# Side-chain swaps in a nanobody against a MoaD/ThiS family protein

The target is a MoaD/ThiS family protein from Betaproteobacteria.

Target sequence: MRRSPWRIAYTTKPADTAVPARHPSMAHIFFAASIQRHIATPEREVDARTLGEALEAVFAAQPRLRGYILDDQGALRKHLAVFVDGQPVRDRQHLSDALGENSRVYVIQALTGG

Starting nanobody, numbered sequentially rather than by an antibody scheme: AVQLQASGGGFVQPGGSLRLSCAASGFTLSSYYVGWFRQAPGKEREFVSAISPLGGYTYYADSVKGRFTISRDNSKNTVYLQMNSLRAEDTATYYCAARSPFKLRRISGYQYWGQGTQVTVSS

Backbone model:
């Protein structure tokens, strides 16, 4: 299933240099300490409407992180537990889970070495 | 100084095509949403299209869907707008702009703007 362009919601902000504001979905993304041990990944506030958009922005800033989070098909790696607003992620393959204003995303490595 | 430069405009007949380029200097576009906007004389600036930092997500105004395609080549620090099936109402100065997906507390819209490139569609 291809990802559709999202509908743009407009407000009447008068700035001639701004895209009409959609209320930003400032998602807070947290990476467990086991992931941070390999790559510094501080908490980030990301303007994104879906989990996929948020992760893409993070990977653009931290390219080495991608391989720890996604497999070669672009799906969440099997050993990760990812939570969106307290619920397990629904779409591990296409990352279409919606993010609302102030959503909290937790990315946890569910397996310990051994 | 951070600068964006839009180029590739020109005169074209209705039904024709143009490809606009937006090149950045002084910073790396791969961390930014890049958007295209246009403004005809006497009209407000309007959104045309945008692309996410790695190109995985694209956005289009309804008036250009199916005719315009946005893309990016991060190795060249450049974003493109392919404009096909041009119409007289597409006549405008086209601007590109960049917007960080990251803010600590606030979103203030597009932060960096370039000078525009003129597109004129006339028979």
């Amino acid at each position: 299933m291809r990802r559709s362009p999202w509908r743009i919601a407009y407000t009447t902000k008068p700035a001639d240099t701004a895209v009409p504001a959609r209320h930003p979905s400032m998602a807070h993304i947290f990476f467990a300490a086991s992931i941070q041990r390999h790559i510094a990944t501080p908490e980030r506030e990301v303007d994104a409407r879906t989990l996929g958009e948020a992760l893409e922005a993070v990977f653009a800033a931290q390219p080495r992180l991608r391989g720890y989070i996604l497999d070669d098909q672009g799906a969440l790696r099997k050993h990760l537990a990812v939570f969106v607003d307290g619920q397990p992620v629904r779409d591990r393959q296409h990352l279409s889970d919606a993010l609302g204003e102030n959503s909290r995303v937790y990315v946890i490595q569910a397996l310990t070495g051994g | 100084a951070v600068q964006l430069q839009a180029s590739g405009g020109g005169f074209v007949q209705p039904g024709g095509s143009l490809r606009l380029s937006c090149a950045a200097s002084g910073f790396t576009l791969s961390s930014y949403y890049v958007g295209w906007f246009r403004q005809a004389p006497g009209k407000e600036r309007e959104f045309v299209s945008a692309i996410s930092p790695l190109g995985g997500y694209t956005y289009y105004a309804d008036s250009v869907k199916g005719r315009f395609t946005i893309s990016r080549d991060n190795s060249k620090n450049t974003v493109y707008l392919q404009m096909n099936s041009l119409r007289a109402e597409d006549t405008a100065t086209y601007y590109c702009a960049a917007r960080s997906p990251f803010k600590l507390r606030r979103i203030s819209g597009y932060q960096y703007w370039g000078q525009g490139t003129q597109v004129t569609v006339s028979s």

Every structure here is a prediction, and every binding outcome is computed from those structures, with nothing measured.

1. F102A, in the binder's CDR3 loop, scores far below the starting design. The phenylalanine ring lies against the target's R44 and V46 on a strand and its A57 and A61 on a helix. Alanine's methyl group probably cannot span that largely nonpolar patch, and the variant has no reliable predicted pose. The start remains the working design.

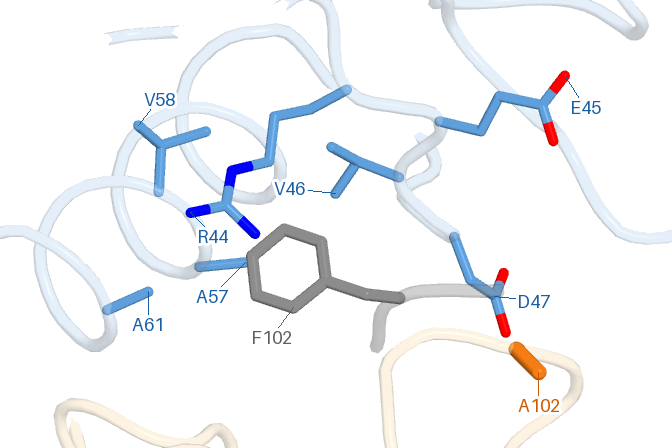
F102A beside target R44, V46, A57 and A61, with the old side chain gray, the new one orange and target residues blue. Each close-up shows one of several predicted models, with close polar atoms joined by dashes; the text follows the consensus of the predictions, so the two can differ.

2. With G55P in CDR2, computed binding drops sharply. The glycine only grazes target E56, but its binder neighbors L54 and G56 hydrogen-bond to that glutamate through their backbones. The variant cannot be placed with confidence, perhaps because proline's ring forbids the turn that aims those backbone groups.

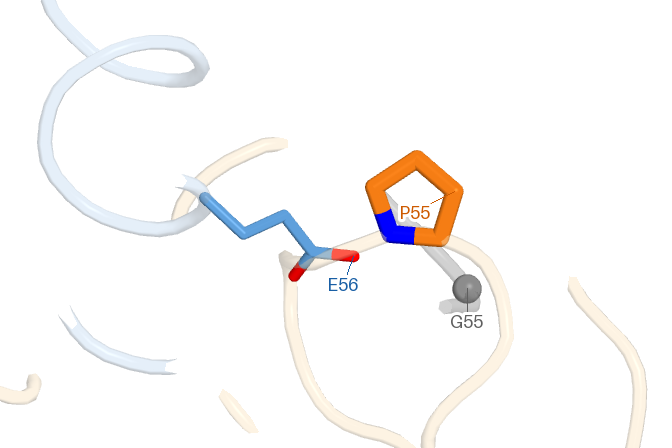
G55P shown with target E56.

3. Y57L, also in CDR2, ranks much worse than the working design. The tyrosine covers G52, E53 and E56 on the target helix and reaches target R3, whereas leucine yields no dependable pose. A glycine leaves a flat spot on a helix, which plausibly suits a ring better than a branched side chain.

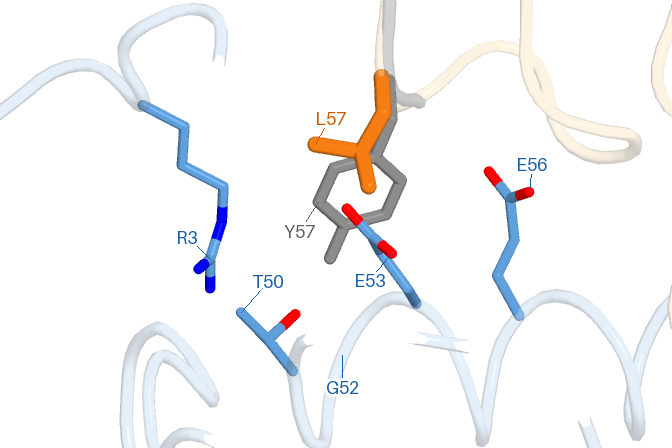
Y57L with target R3, G52, E53 and E56.

4. The CDR3 swap R99H lowers computed binding. Arginine forms a salt bridge with target D47, which the shorter, mostly neutral histidine is unlikely to reproduce. That explanation is tentative, since the variant's position on the target is uncertain.

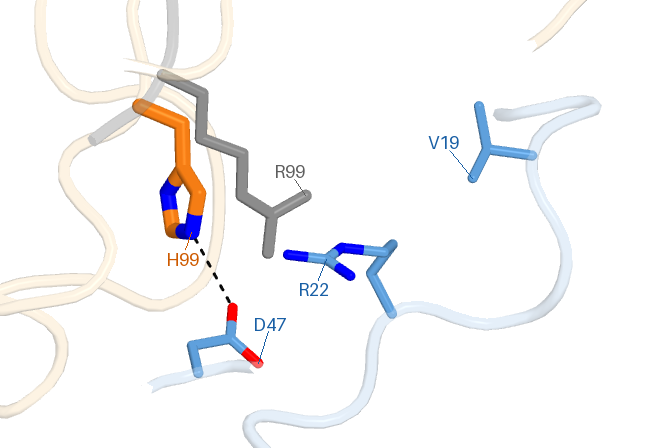
R99H near target V19, R22 and D47.

5. S52R in CDR2 scores far below the working design. The small serine hydrogen-bonds to target E56, alongside the backbone of its own loop. Arginine might seem a natural partner for a glutamate, but no trustworthy pose emerges, suggesting that fit matters more here than opposite charge.

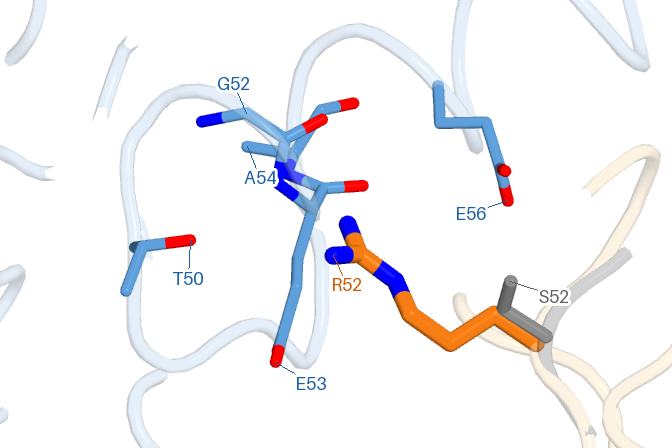
S52R beside target G52, E53 and E56.

6. Computed binding goes down steeply with P101H in CDR3. The proline rests on target A57 while its backbone hydrogen-bonds to the backbone of target D47. Histidine leaves the complex poorly defined, possibly because it adds bulk and removes the stiffness that helps position the binder's F102.

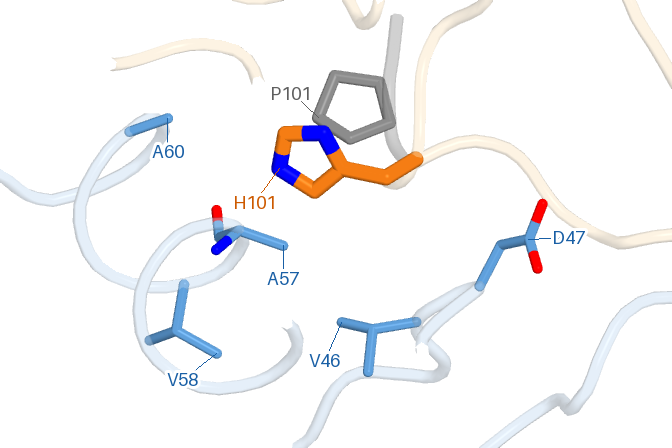
P101H among target V46, D47, A57 and A60.

7. S31T, in CDR1, scores above the working design. Serine only brushes target A60, while threonine packs against it, so the added methyl group probably supplies a useful nonpolar contact. The pose also shifts, with binder F102 trading target R44 for E43. S31T is carried forward.

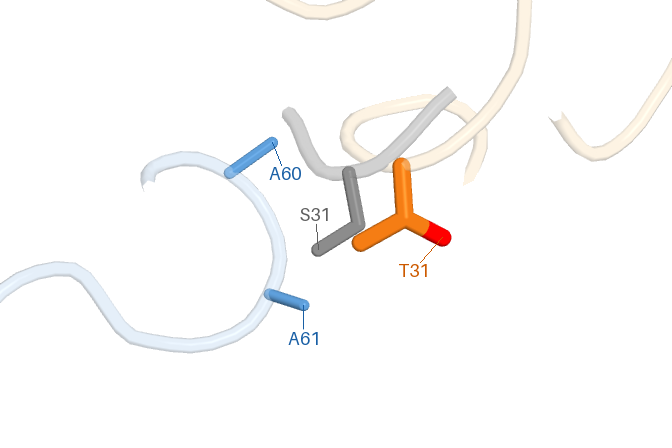
S31T next to target A60 and A61.

8. F102P ranks far worse than the working design, which now includes S31T. The swap removes the ring that contacts target E43, V46, A57 and A61, and no convincing pose remains. Proline is nonpolar but, like alanine, seems too small for this patch. It may also distort a loop that already has a proline just before it.

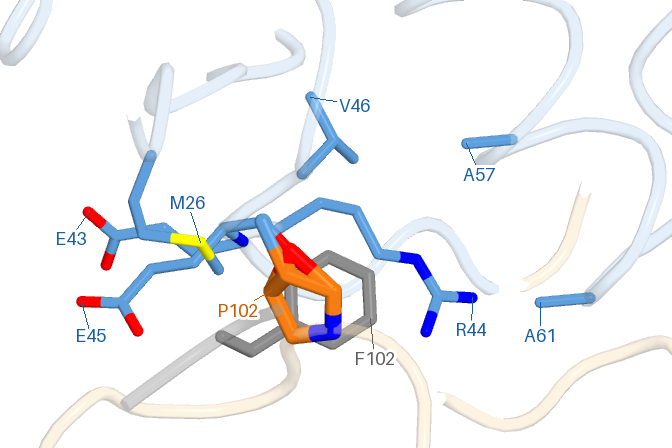
F102P with target E43, V46, A57 and A61.

9. R99N brings a large fall in computed binding. Neutral asparagine cannot replace arginine's salt bridge to target D47, and the variant has no settled placement. Together with the histidine round, this suggests that arginine's length or charge is useful, whether for reaching the target or for supporting CDR3.

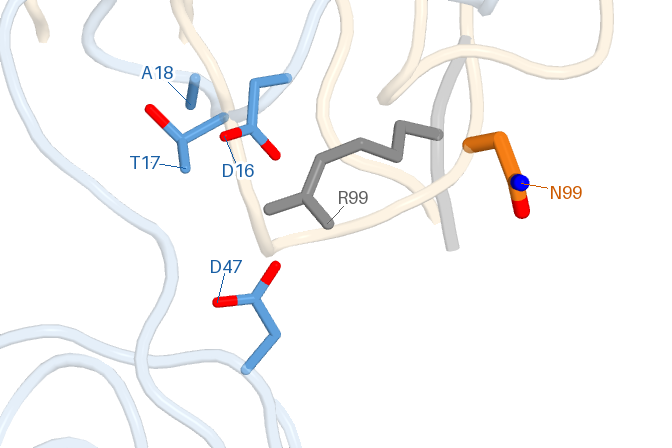
R99N near target D16, T17, A18 and D47.

10. With L104T in CDR3, computed binding goes up. Leucine has no consistent target contact, and threonine only skims target M26 and D47, but the binder repositions. Its Y33 gains a hydrogen bond to target E53, its R105 gains a backbone hydrogen bond to target D47, and its F102 returns to target R44. Meanwhile, binder T31 and L54 stop packing on target A60 and F59, respectively, and binder R99 loses its salt bridge. The benefit appears to come from this rearrangement, and the working design becomes S31T/L104T.

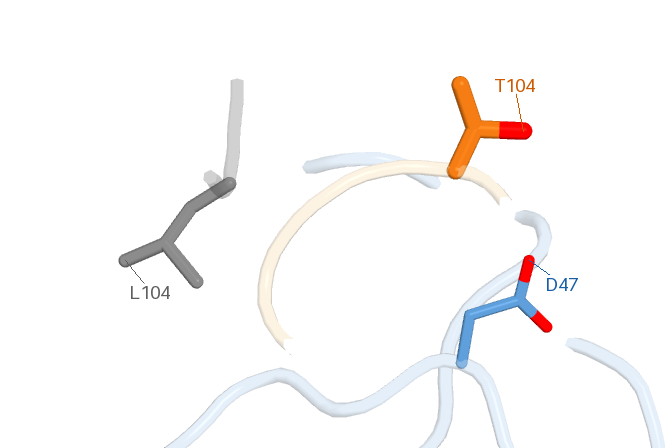
L104T shown with target D47.

11. S30F in CDR1 ranks much worse than the working design. Phenylalanine, like the serine it replaces, makes only glancing contact with target A60, so the larger side chain adds no real packing. The pose moves and binder L54 loses its backbone hydrogen bond to target E56, a likely part of the cost.

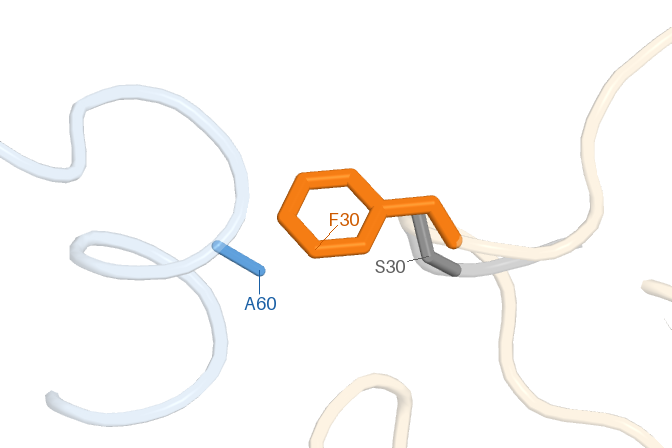
S30F next to target A60.

12. Y57F scores about level with the working design. Tyrosine's hydrogen bonding to the backbone of target G52 and E53 disappears, but phenylalanine still covers target G52, E53 and E56 in a shifted pose. Set beside the leucine result, this points to the aromatic ring as the important feature and the hydroxyl as dispensable. The working design keeps tyrosine.

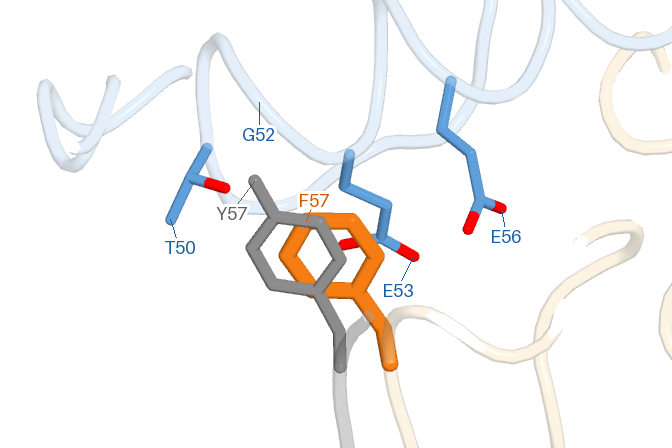
Y57F with target T50, G52, E53 and E56.

13. G109S, late in CDR3, ranks better than the working design. Neither glycine nor serine is in steady contact with the target. As the pose adjusts, binder T104 settles against target M26 and binder R105 stops packing on target R49. These contacts do not clearly explain the gain, though serine may restrict a flexible loop. The swap joins S31T/L104T in the working design.

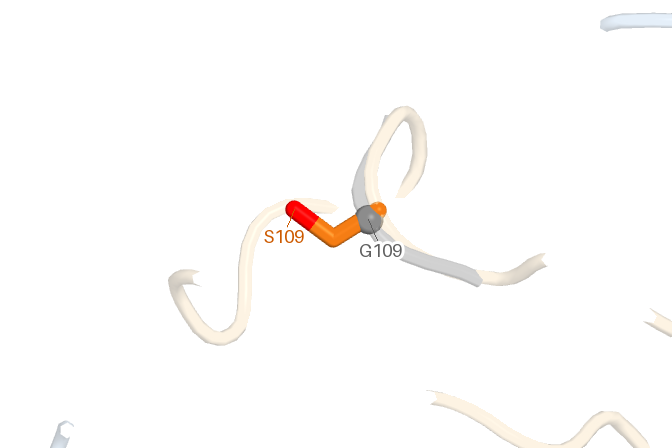
G109S, with no target residue close enough to draw.

14. F102A, now made on S31T/L104T/G109S, sends computed binding far down. In this design the ring contacts target R44, V46, A57, V58 and A61, and without it the binder again cannot be placed reliably. The gains elsewhere apparently do not compensate for leaving this patch unfilled.

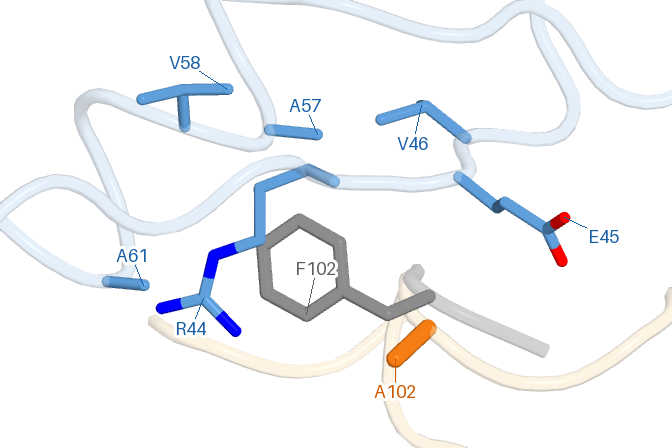
F102A among target R44, V46, A57, V58 and A61.

15. S52N scores far below the working design. Asparagine still hydrogen-bonds to target E56, but the pose changes and binder L54 and G56 lose their backbone bonds to that residue. As with arginine, the likely problem is size: serine can bond to the glutamate while letting the loop close around it.

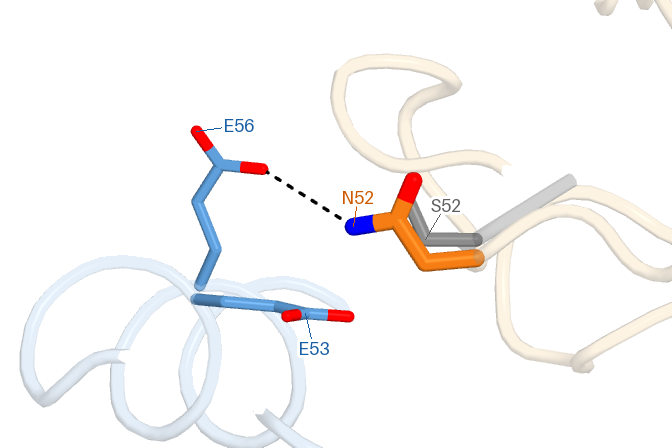
S52N beside target E53 and E56.

16. T104V lowers computed binding by a wide margin. Valine has nearly threonine's shape, with a methyl in place of the hydroxyl, yet it loses the packing on target M26. The hydrogen bonds from binder Y33 to target E53 and from the binder's R105 backbone to target D47 also go, as does binder P53's contact with target A60. Binder T31 regains target A60, binder R99 regains its salt bridge, and binder Y57 bonds to the backbone of target G52. Much of round 10 is thus reversed, which implies that the hydroxyl favors an arrangement that neither leucine nor valine supports.

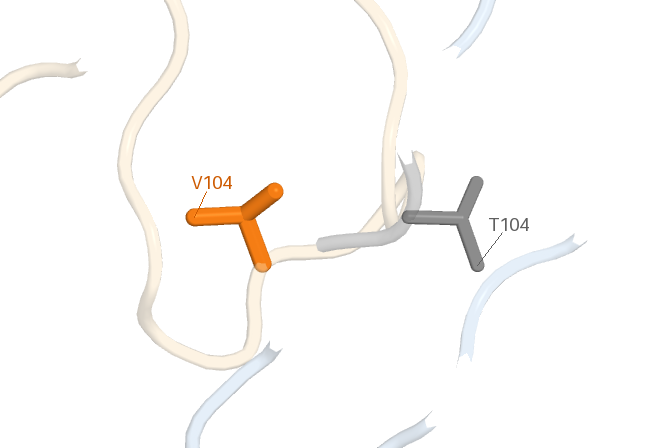
T104V, with no target residue near enough to appear.

17. P101Y ranks far worse than the working design. Tyrosine keeps proline's contact with target A57 and adds packing on target V46 and a backbone-to-backbone hydrogen bond with target D47. However, binder F102 comes away from target R44, V46 and A57. A bulky residue here seems to displace its more valuable neighbor, which would also fit the histidine result.

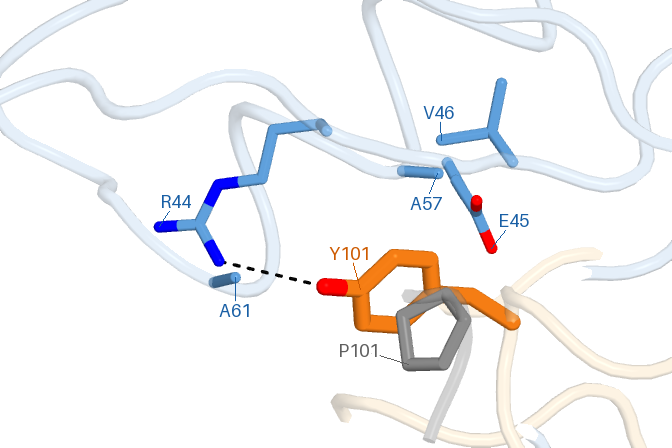
P101Y with target R44, V46, A57 and A61.

18. Computed binding goes down with R105Y in CDR3. Arginine packs against target D47 and forms a salt bridge with it, despite lying near the positive target R49. Tyrosine retains the packing and the backbone hydrogen bond to that aspartate and reaches target W6 and V19, but it carries no charge. Binder F102 also slips off target V58, and these losses probably outweigh the new nonpolar contacts.

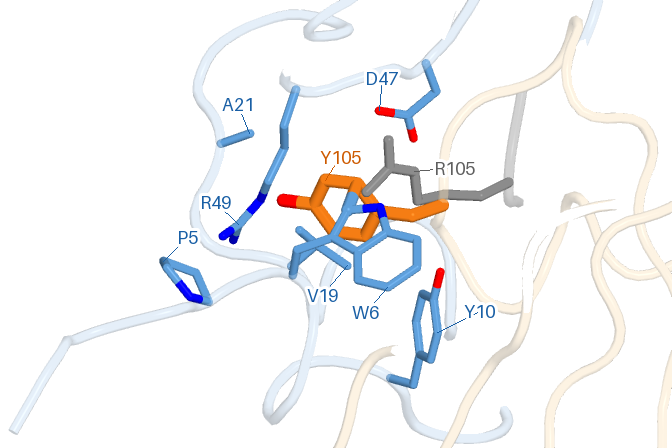
R105Y among target W6, V19, D47 and R49.

The best design overall is S31T/L104T/G109S. It ranks far better than the start, and its interface is predicted with moderate confidence.

Final sequence: AVQLQASGGGFVQPGGSLRLSCAASGFTLSTYYVGWFRQAPGKEREFVSAISPLGGYTYYADSVKGRFTISRDNSKNTVYLQMNSLRAEDTATYYCAARSPFKTRRISSYQYWGQGTQVTVSS

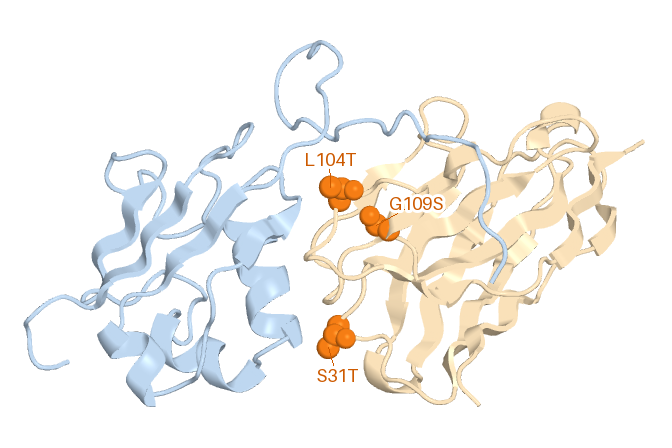
The whole final complex, with the target pale blue, the binder pale orange and side chains that differ from the start as orange spheres.

The predictions favor a binder that holds the target helix through hydrogen bonds to its glutamates. Target E56 is met by a small serine at binder position 52 and the backbones of binder L54 and G56, with glycine preferred to proline between them. Target E53 takes hydrogen bonds from binder Y33 and Y59, although no swap tests those positions. Binder position 57 calls for an aromatic ring, either tyrosine or phenylalanine.

In CDR3, the predictions favor F102 across the nonpolar patch between the target's strand and helix, with compact P101 beside it. They prefer threonine at binder position 104, near target M26, and arginine at 105, facing target D47. Arginine also outranks both alternatives tried at binder position 99, although its salt bridge is absent from the final model. Binder T31 and S109 each improve the ranking without ending up as firm contacts.

The swaps to avoid add bulk at binder positions 30, 52 or 101, remove the aromatic ring at 57 or 102, take the hydroxyl from 104, or remove the charge at 99 or 105. In these models, a new local contact does not make up for disturbing the bonds around target E56 or the seating of binder F102.